# A nanobody against a DinB-like protein, replacement by replacement

A tyrosine sits on a loop of the target, a DinB-like domain-containing protein from Spirochaetota, and the binding loops (CDRs) of a 124-residue nanobody gather around it.

Target sequence: MAKKSGMRELLAYQLAGHGAHISFAAAVKDFPLELAGRRVPHLEHTAWGLVYHLRIAQWDMLEYARGGEHESLPYPSGYWPKTDGPRDAQEWEQAVRGFGRDLKALQRMVLDPQRDLYAPLRPDSDWSLLQQATMVLDHNAYHVGQLVDLRMLLEVPVRDW

Starting nanobody: QVQLQESGGGLVQAGGSLRLSCATSTHLSSILLVAWFRQAPGKEREFVAVLLLHNGATDYANSVKNRFTISRDNAKNTVYLQMNSLKPEDTAVYYCAAAKHFGSSVGESEFDNWGQGTQVTVSS

This is the structural model for those sequences.
Amino acid sequence: MAKKSGMRELLAYQLAGHGAHISFAAAVKDFPLELAGRRVPHLEHTAWGLVYHLRIAQWDMLEYARGGEHESLPYPSGYWPKTDGPRDAQEWEQAVRGFGRDLKALQRMVLDPQRDLYAPLRPDSDWSLLQQATMVLDHNAYHVGQLVDLRMLLEVPVRDW
Amino acid sequence: QVQLQESGGGLVQAGGSLRLSCATSTHLSSILLVAWFRQAPGKEREFVAVLLLHNGATDYANSVKNRFTISRDNAKNTVYLQMNSLKPEDTAVYYCAAAKHFGSSVGESEFDNWGQGTQVTVSS
Repeated sequence: MAKKSGMRELLAYQLAGHGAHISFAAAVKDFPLELAGRRVPHLEHTAWGLVYHLRIAQWDMLEYARGGEHESLPYPSGYWPKTDGPRDAQEWEQAVRGFGRDLKALQRMVLDPQRDLYAPLRPDSDWSLLQQATMVLDHNAYHVGQLVDLRMLLEVPVRDW
Repeated sequence: QVQLQESGGGLVQAGGSLRLSCATSTHLSSILLVAWFRQAPGKEREFVAVLLLHNGATDYANSVKNRFTISRDNAKNTVYLQMNSLKPEDTAVYYCAAAKHFGSSVGESEFDNWGQGTQVTVSS
């Protein structure tokens, strides 16, 4: 049991940001909202772009894994915001909180021993919960790294992480 | 390296249909995106359709929306482009392309691997 159940605990541990990079929560902590829409030369995305994208992509992958009704967003337009910055502070805060809630839900899903990590998530797919969880890990790491570097370029680096 | 092979092109009368296939050398779960592009003589290669493999999300160029459908068969490691109500303007070499990363656009630079192409000719 311990050797086999170690996979679930490792996945949940790394999803929580205990791998080779800081957590999303640490990366957005105390971010000054007046900079959320600031464009930086040579970079494609603003901080809002990255936060929105991280939130939406993780949500999408989680809802697909839940197995219920889930309407696909148009790709790529539905996965990126239409504006450089959030409409207001509430929109930013909702994205940050939504990311956190969905991350916890995915952690609980991978820790649930009644979920088969290797079975297809849906009848017409060969994508497993394991593949979905590792995709979320990979995608979060990539864009959290971009966000950390963006903060350095904006002169508001992550502190106390 | 993912290898891609298109098939199913040919000559068809206007108003007809064709289905293109894009066979991949790896399991589709190792690929994030498959897209179709096309290039008519003397024109730049243009986006046609894209499929995000993990959740089935799609998008289409306006010129083909409601006439073309992108789909997949995971057991066969194949992505399809069903082309209905074909017009002479659809005449082109059709390419499939794959990516292992998300992008902010559907430009050809976002795709890492390309097939050799298959000719579609729509006669009036």

All structures and shifts in binding described here come from computation, with no experiment to confirm them. Numbering runs sequentially along each chain and follows no antibody scheme.

The tyrosine is target Y75, and at the start binder L33, V50, L52 and F102 lie against it. Nearby, CDR2 reaches target D60, M61 and Y64 on a helix, while CDR1 hydrogen-bonds to target D126 and Q131. Each round modifies the incumbent, the best design so far, and is judged against it.

## CDR2 beside the target's W127 loop

Round 1 makes the replacement H54N in CDR2, and computed binding goes up. The histidine hydrogen-bonds to target D60 and rests against M61 and W127. Asparagine keeps the W127 contact and hydrogen-bonds to target Q132 through both side chain and backbone. Elsewhere, binder S29 gains a backbone hydrogen bond to target Q131, binder L32 meets target W127, and binder N55 settles against target D60. The smaller amide seems to let its neighbours seat better, and N54 is carried forward.

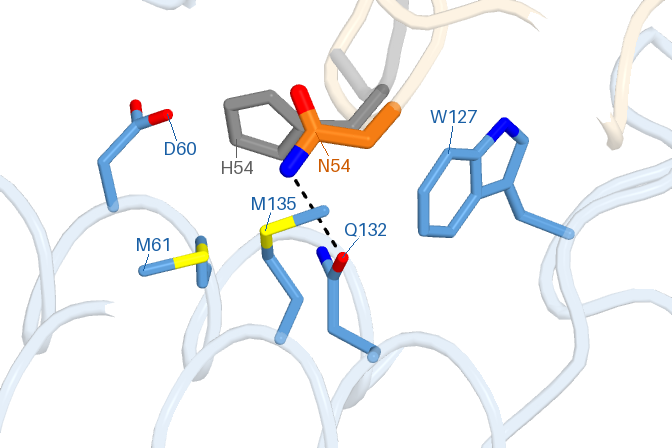
H54N, with the old side chain in gray, the new one in orange, and target D60, M61, W127, Q132 and M135 in blue. Dashes in these pictures mark polar contacts in a single prediction; a bond that most other predictions lack is treated as absent in the text.

Round 2 tries L53W next door, which is predicted to weaken binding. The leucine only grazes target S125 and W127. Tryptophan adds a hydrogen bond to target D126, but binder N54 loses its backbone bond to target Q132, and binder N74 and F102 lose their packing against target D126 and H139, respectively. Accommodating the large indole probably costs more than the new bond returns, so L53 stays.

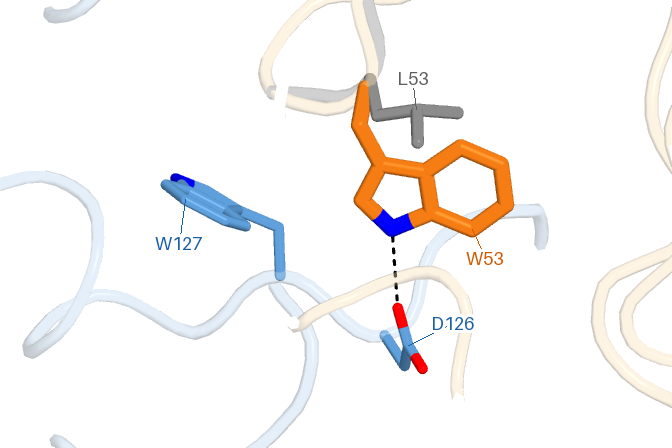
L53W with target D126 and W127.

## CDR2 and CDR3 around target Y75

In round 3, CDR2 receives D59A, and predicted affinity falls. The aspartate only brushes target P74, Y75 and S77, and the alanine design yields no reliable model of the complex. Such light contacts do not explain the loss. The incumbent keeps D59.

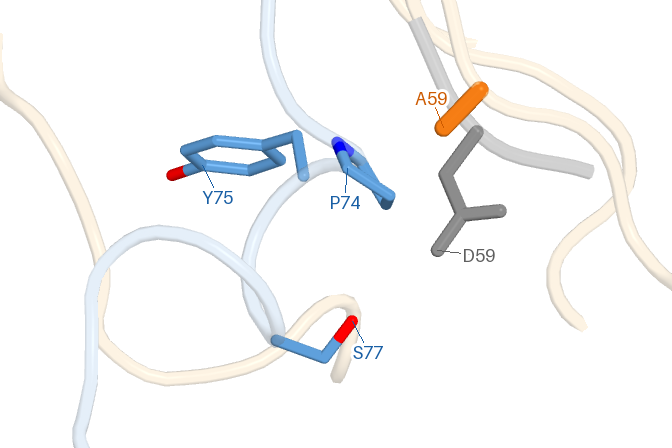
D59A with target P74, Y75 and S77.

Round 4 places G103S in CDR3 and leaves computed binding about level. Glycine and serine make the same backbone hydrogen bond to target Y75, and the added hydroxyl finds no partner on the target. Serine is not adopted.

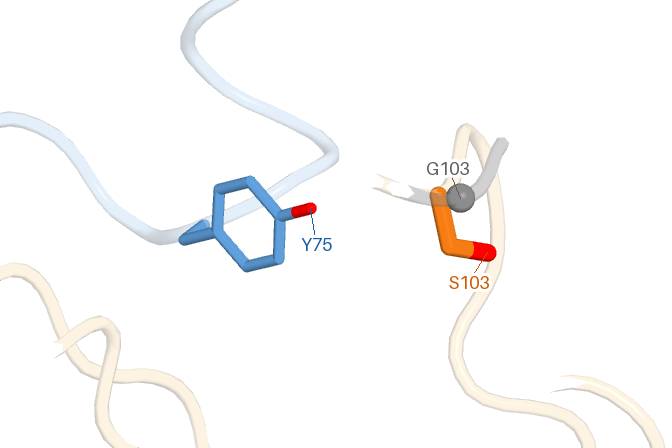
G103S with target Y75.

Round 5 combines G56F in CDR2 with S105W in CDR3, and computed binding goes down sharply. Beforehand, binder G56 skims target Y64 and binder S105 skims target P76; afterwards, the nanobody cannot be placed with confidence. There may be too little room for one or both rings, but their effects cannot be separated. Both are discarded.

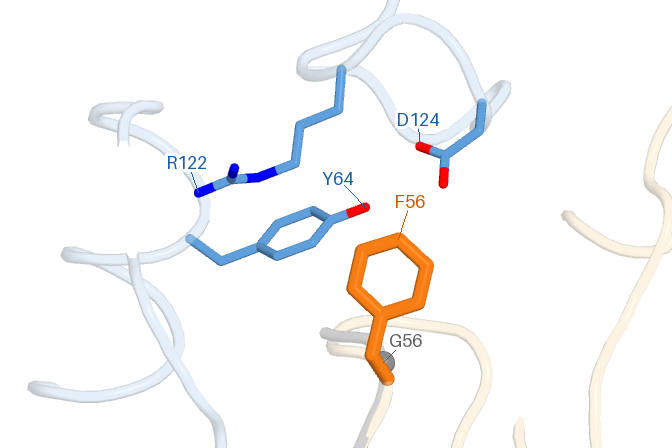
G56F with target Y64, R122 and D124.

With F102I in CDR3, round 6 sees predicted affinity fall. The phenylalanine lies against target Y75, M135 and H139, whereas the isoleucine design has no dependable modelled arrangement. A shorter, branched side chain plausibly cannot span these residues as a flat ring does. F102 remains.

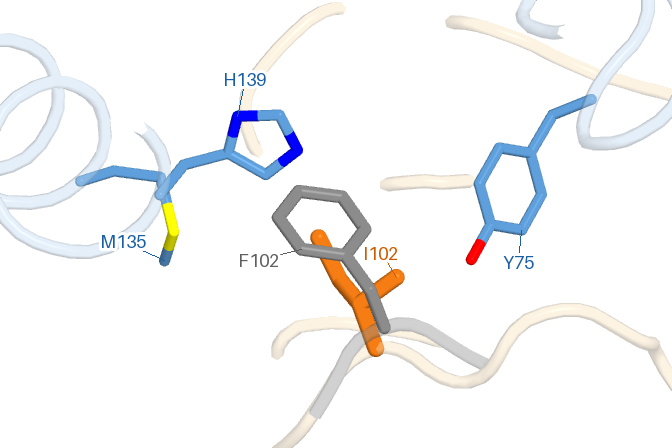
F102I with target Y75, M135 and H139.

Round 7 pairs T58K in CDR2 with G103I in CDR3, and the pair is predicted to strengthen binding. Both positions keep their backbone hydrogen bonds to target Y75, and I103 adds side-chain packing against it. Binder A57 also comes to rest on that tyrosine, while binder N55 loses its hydrogen bond to target Y79. More nonpolar cover for Y75 is a reasonable explanation, though neither replacement is tested alone. Both enter the incumbent.

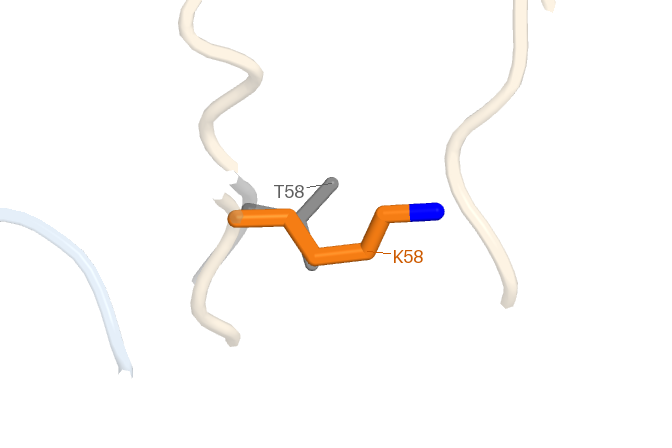
T58K, with no target residue near enough to be drawn.

Round 8 makes L52I in CDR2, and predicted affinity falls steeply. Either isomer contacts target Y75, and the only loss seen is binder A57's packing against it, which hardly accounts for so large a change. Isoleucine branches closer to the backbone and may fit this part of the loop poorly. L52 is retained.

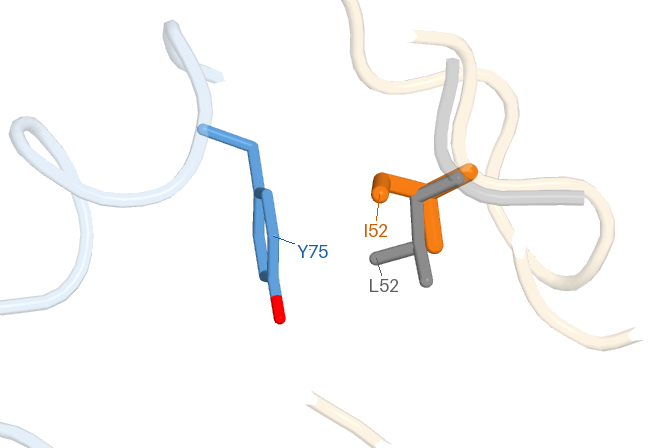
L52I with target Y75.

A57L, the CDR2 replacement of round 9, is predicted to weaken binding greatly. Like alanine, leucine touches target Y75 and Y79. However, binder N55 loses its backbone hydrogen bond to target S72, and binder F102 comes away from target Y75. The extra bulk appears to keep its own contacts at its neighbours' expense, and A57 stays.

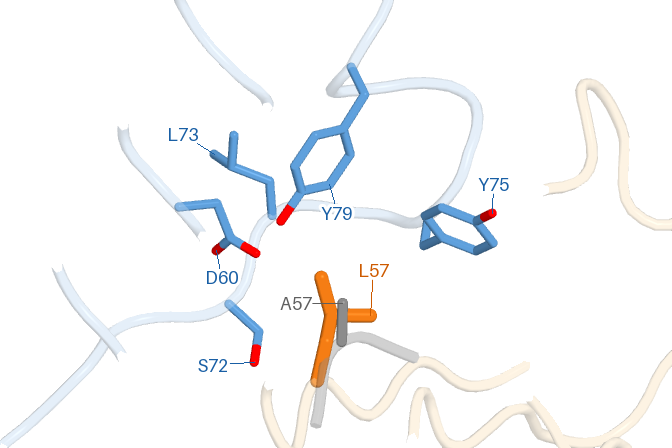
A57L with target D60, S72, L73, Y75 and Y79.

Round 10 joins L33Y in CDR1 to D59E in CDR2, and computed binding goes far down. In the incumbent, L33 sits against target Y75 and D59 now rests on target P74. The variant gives no trustworthy structure to compare. Both side chains grow, so crowding is possible, but neither can be singled out. The pair is dropped.

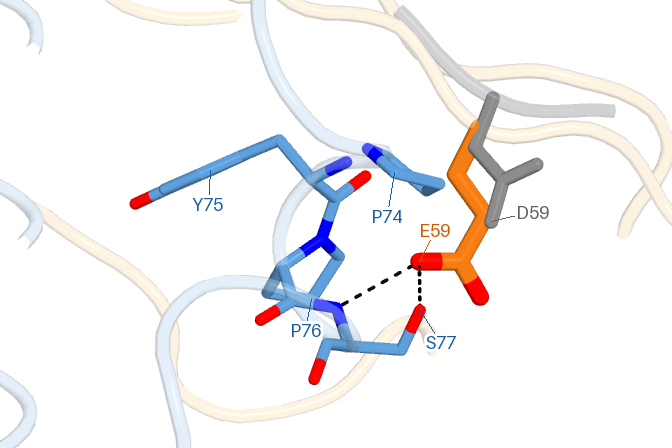
D59E with target P74, Y75, P76 and S77.

## Along the target's Y75 and W127 loops

Round 11 brings I31T in CDR1 and L53F in CDR2, with predicted affinity essentially unchanged. Position 31 gives up a faint contact with target W127, which position 53 still only grazes. Binder R72, in the framework, trades hydrogen bonds to target Y64 and the D124 backbone for a salt bridge to target D126, and binder S29 stops packing against D126. These shifts may offset one another, and neither replacement is kept.

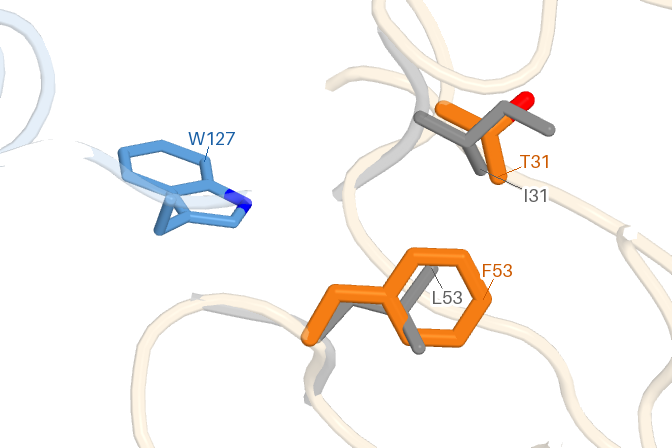
L53F and I31T with target W127.

In round 12, V50N in CDR2 makes no clear difference to computed binding. Valine is by now only just in reach of target Y75, while asparagine hydrogen-bonds to its backbone. Binder A57 loses its packing on Y75, as in round 8, so that loss alone need not be costly. An amide must shed water to form a bond, which may cancel the gain. V50 stays.

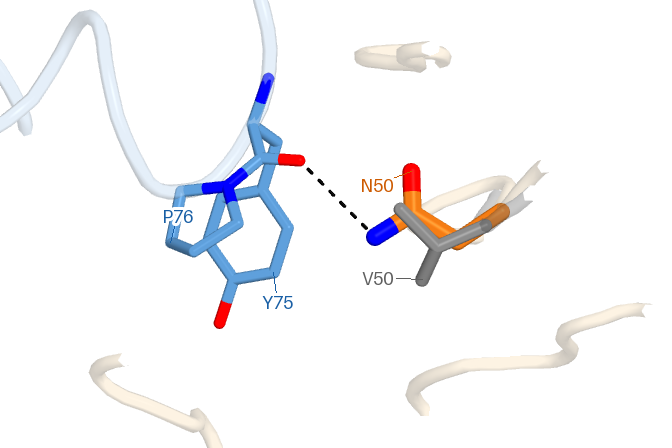
V50N with target Y75 and P76.

Round 13 trims CDR3 with I103V, and predicted affinity holds steady. Valine preserves both the backbone hydrogen bond and the packing with target Y75, suggesting that isoleucine's extra carbon adds little. The incumbent retains I103.

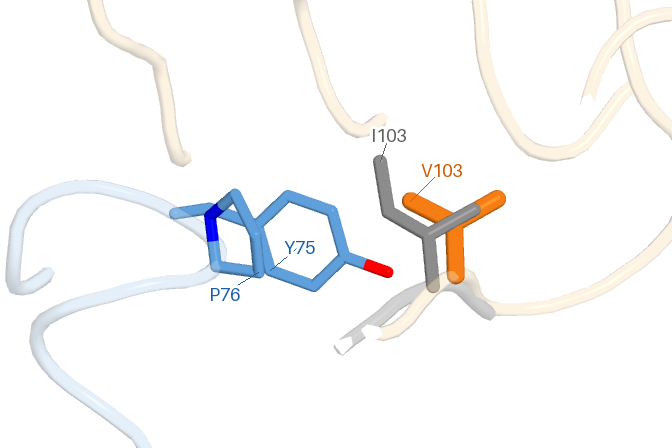
I103V with target Y75 and P76.

Round 14 tests S105V in CDR3, and computed binding scarcely moves. Serine and valine both make only glancing contact with target P76, so a small residue here can apparently be polar or nonpolar. S105 remains.

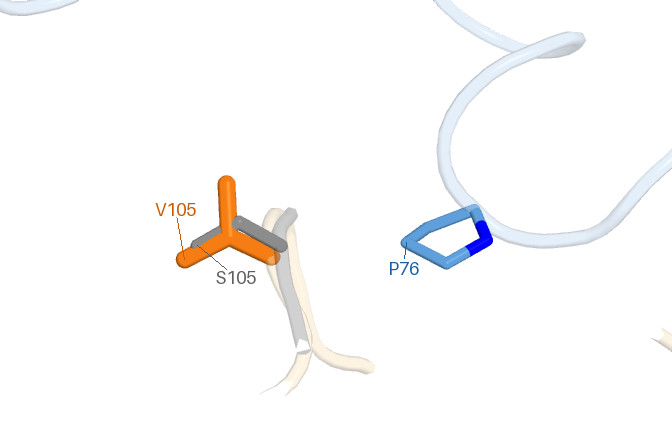
S105V with target P76.

S29G in CDR1, tried in round 15, is predicted to leave binding much as it is. Serine's packing against target D126 gives way to a hydrogen bond from the glycine backbone to the same residue. The exchange looks roughly even, and S29 is kept.

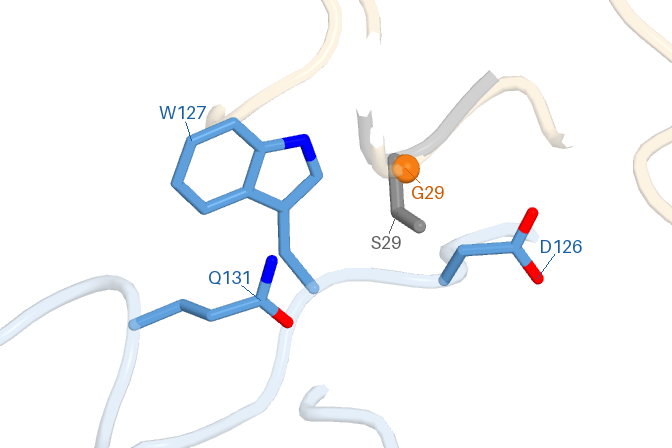
S29G with target D126, W127 and Q131.

## Against the target's helices

Round 16 adds a hydroxyl to CDR3 with F102Y, and computed binding goes down. Both rings lie against target Y75, M135 and H139, so the contacts leave the difference unexplained. One possibility is that the hydroxyl is partly buried without a partner. F102 stays in place.

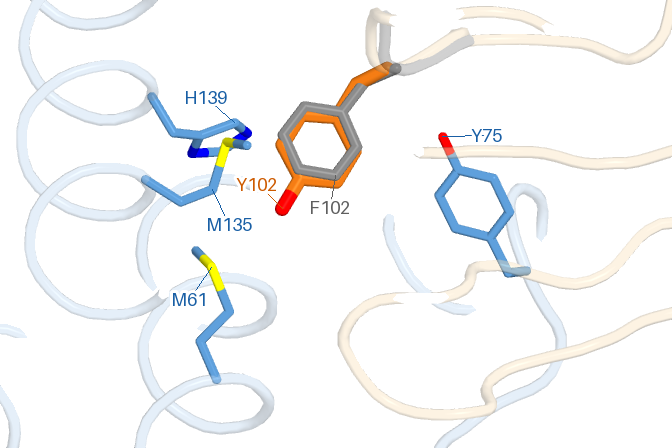
F102Y with target M61, Y75, M135 and H139.

In round 17, CDR2 takes N55T, and predicted affinity rises. Threonine preserves the hydrogen bond to target D60, the packing against D60 and Y64, and the backbone bond to target S72. It also reaches target M61, while binder N54 gains packing against target Q132. Its hydroxyl probably serves the aspartate while its methyl group offers the methionine a nonpolar surface. T55 joins the incumbent.

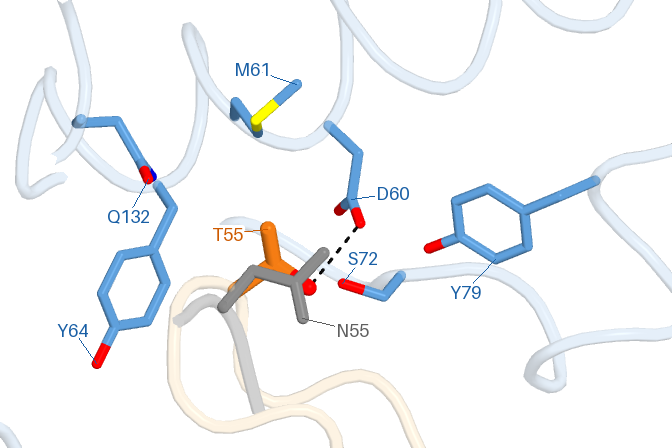
N55T with target D60, M61, Y64, S72, Y79 and Q132.

Round 18 makes N54Y in CDR2, which is predicted to weaken binding. Tyrosine spreads over target M61, W127, Q132 and M135 and bonds to the Q131 backbone, and binder N74 gains a hydrogen bond to target D126. Yet asparagine's hydrogen bonds to Q132 disappear, binder S29 loses its hold on target D126 and Q131, and binder L32 leaves target W127. As with histidine, a ring here seems to keep CDR1 from seating well. N54 stays.

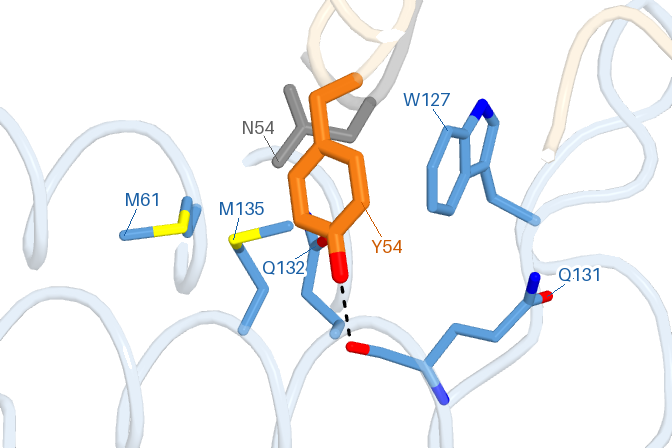
N54Y with target M61, W127, Q131, Q132 and M135.

## The whole interface

The best design overall carries H54N, N55T, T58K and G103I. Its predicted affinity is far above that of the start, and its interface is modelled with confidence.

Final nanobody: QVQLQESGGGLVQAGGSLRLSCATSTHLSSILLVAWFRQAPGKEREFVAVLLLNTGAKDYANSVKNRFTISRDNAKNTVYLQMNSLKPEDTAVYYCAAAKHFISSVGESEFDNWGQGTQVTVSS

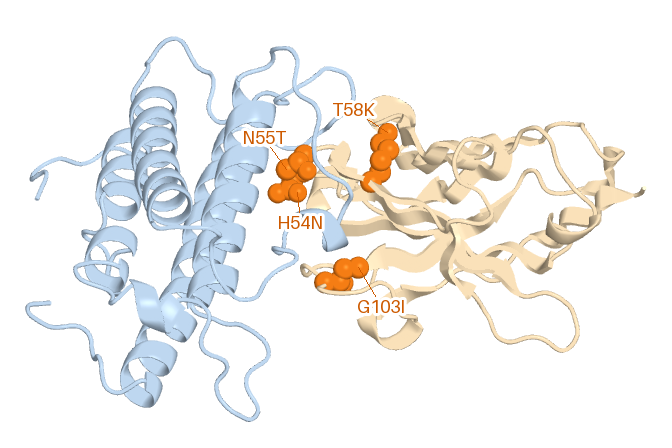
The final complex, with the target in pale blue, the binder in pale orange, and side chains that differ from the start as orange spheres.

The predictions favor a closely fitted, nonpolar surround for target Y75, built from binder L33, L52, A57, F102 and I103, with backbone hydrogen bonds from positions 58 and 103. Shape appears to matter as much as hydrophobicity: leucine is preferred to isoleucine at 52, alanine to leucine at 57, and phenylalanine to isoleucine or tyrosine at 102. Isoleucine and valine serve about equally at 103, although both are tested only alongside K58.

Toward the helices, the predictions favor compact polar side chains: asparagine at 54 to bond with target Q132, and threonine at 55 to bond with target D60 while touching M61. Binder S29 and L32 cover target W127, and framework R72 and N74 hold target D124 and S125. Of these binder positions only 29 is varied, and it tolerates glycine.

The computed results argue against rings at binder position 54, tryptophan at 53, alanine at 59, and the enlarging pairs G56F with S105W and L33Y with D59E. On this target, a new hydrogen bond or broader contact does not by itself raise predicted affinity, so each replacement is best judged together with what its neighbours gain or lose.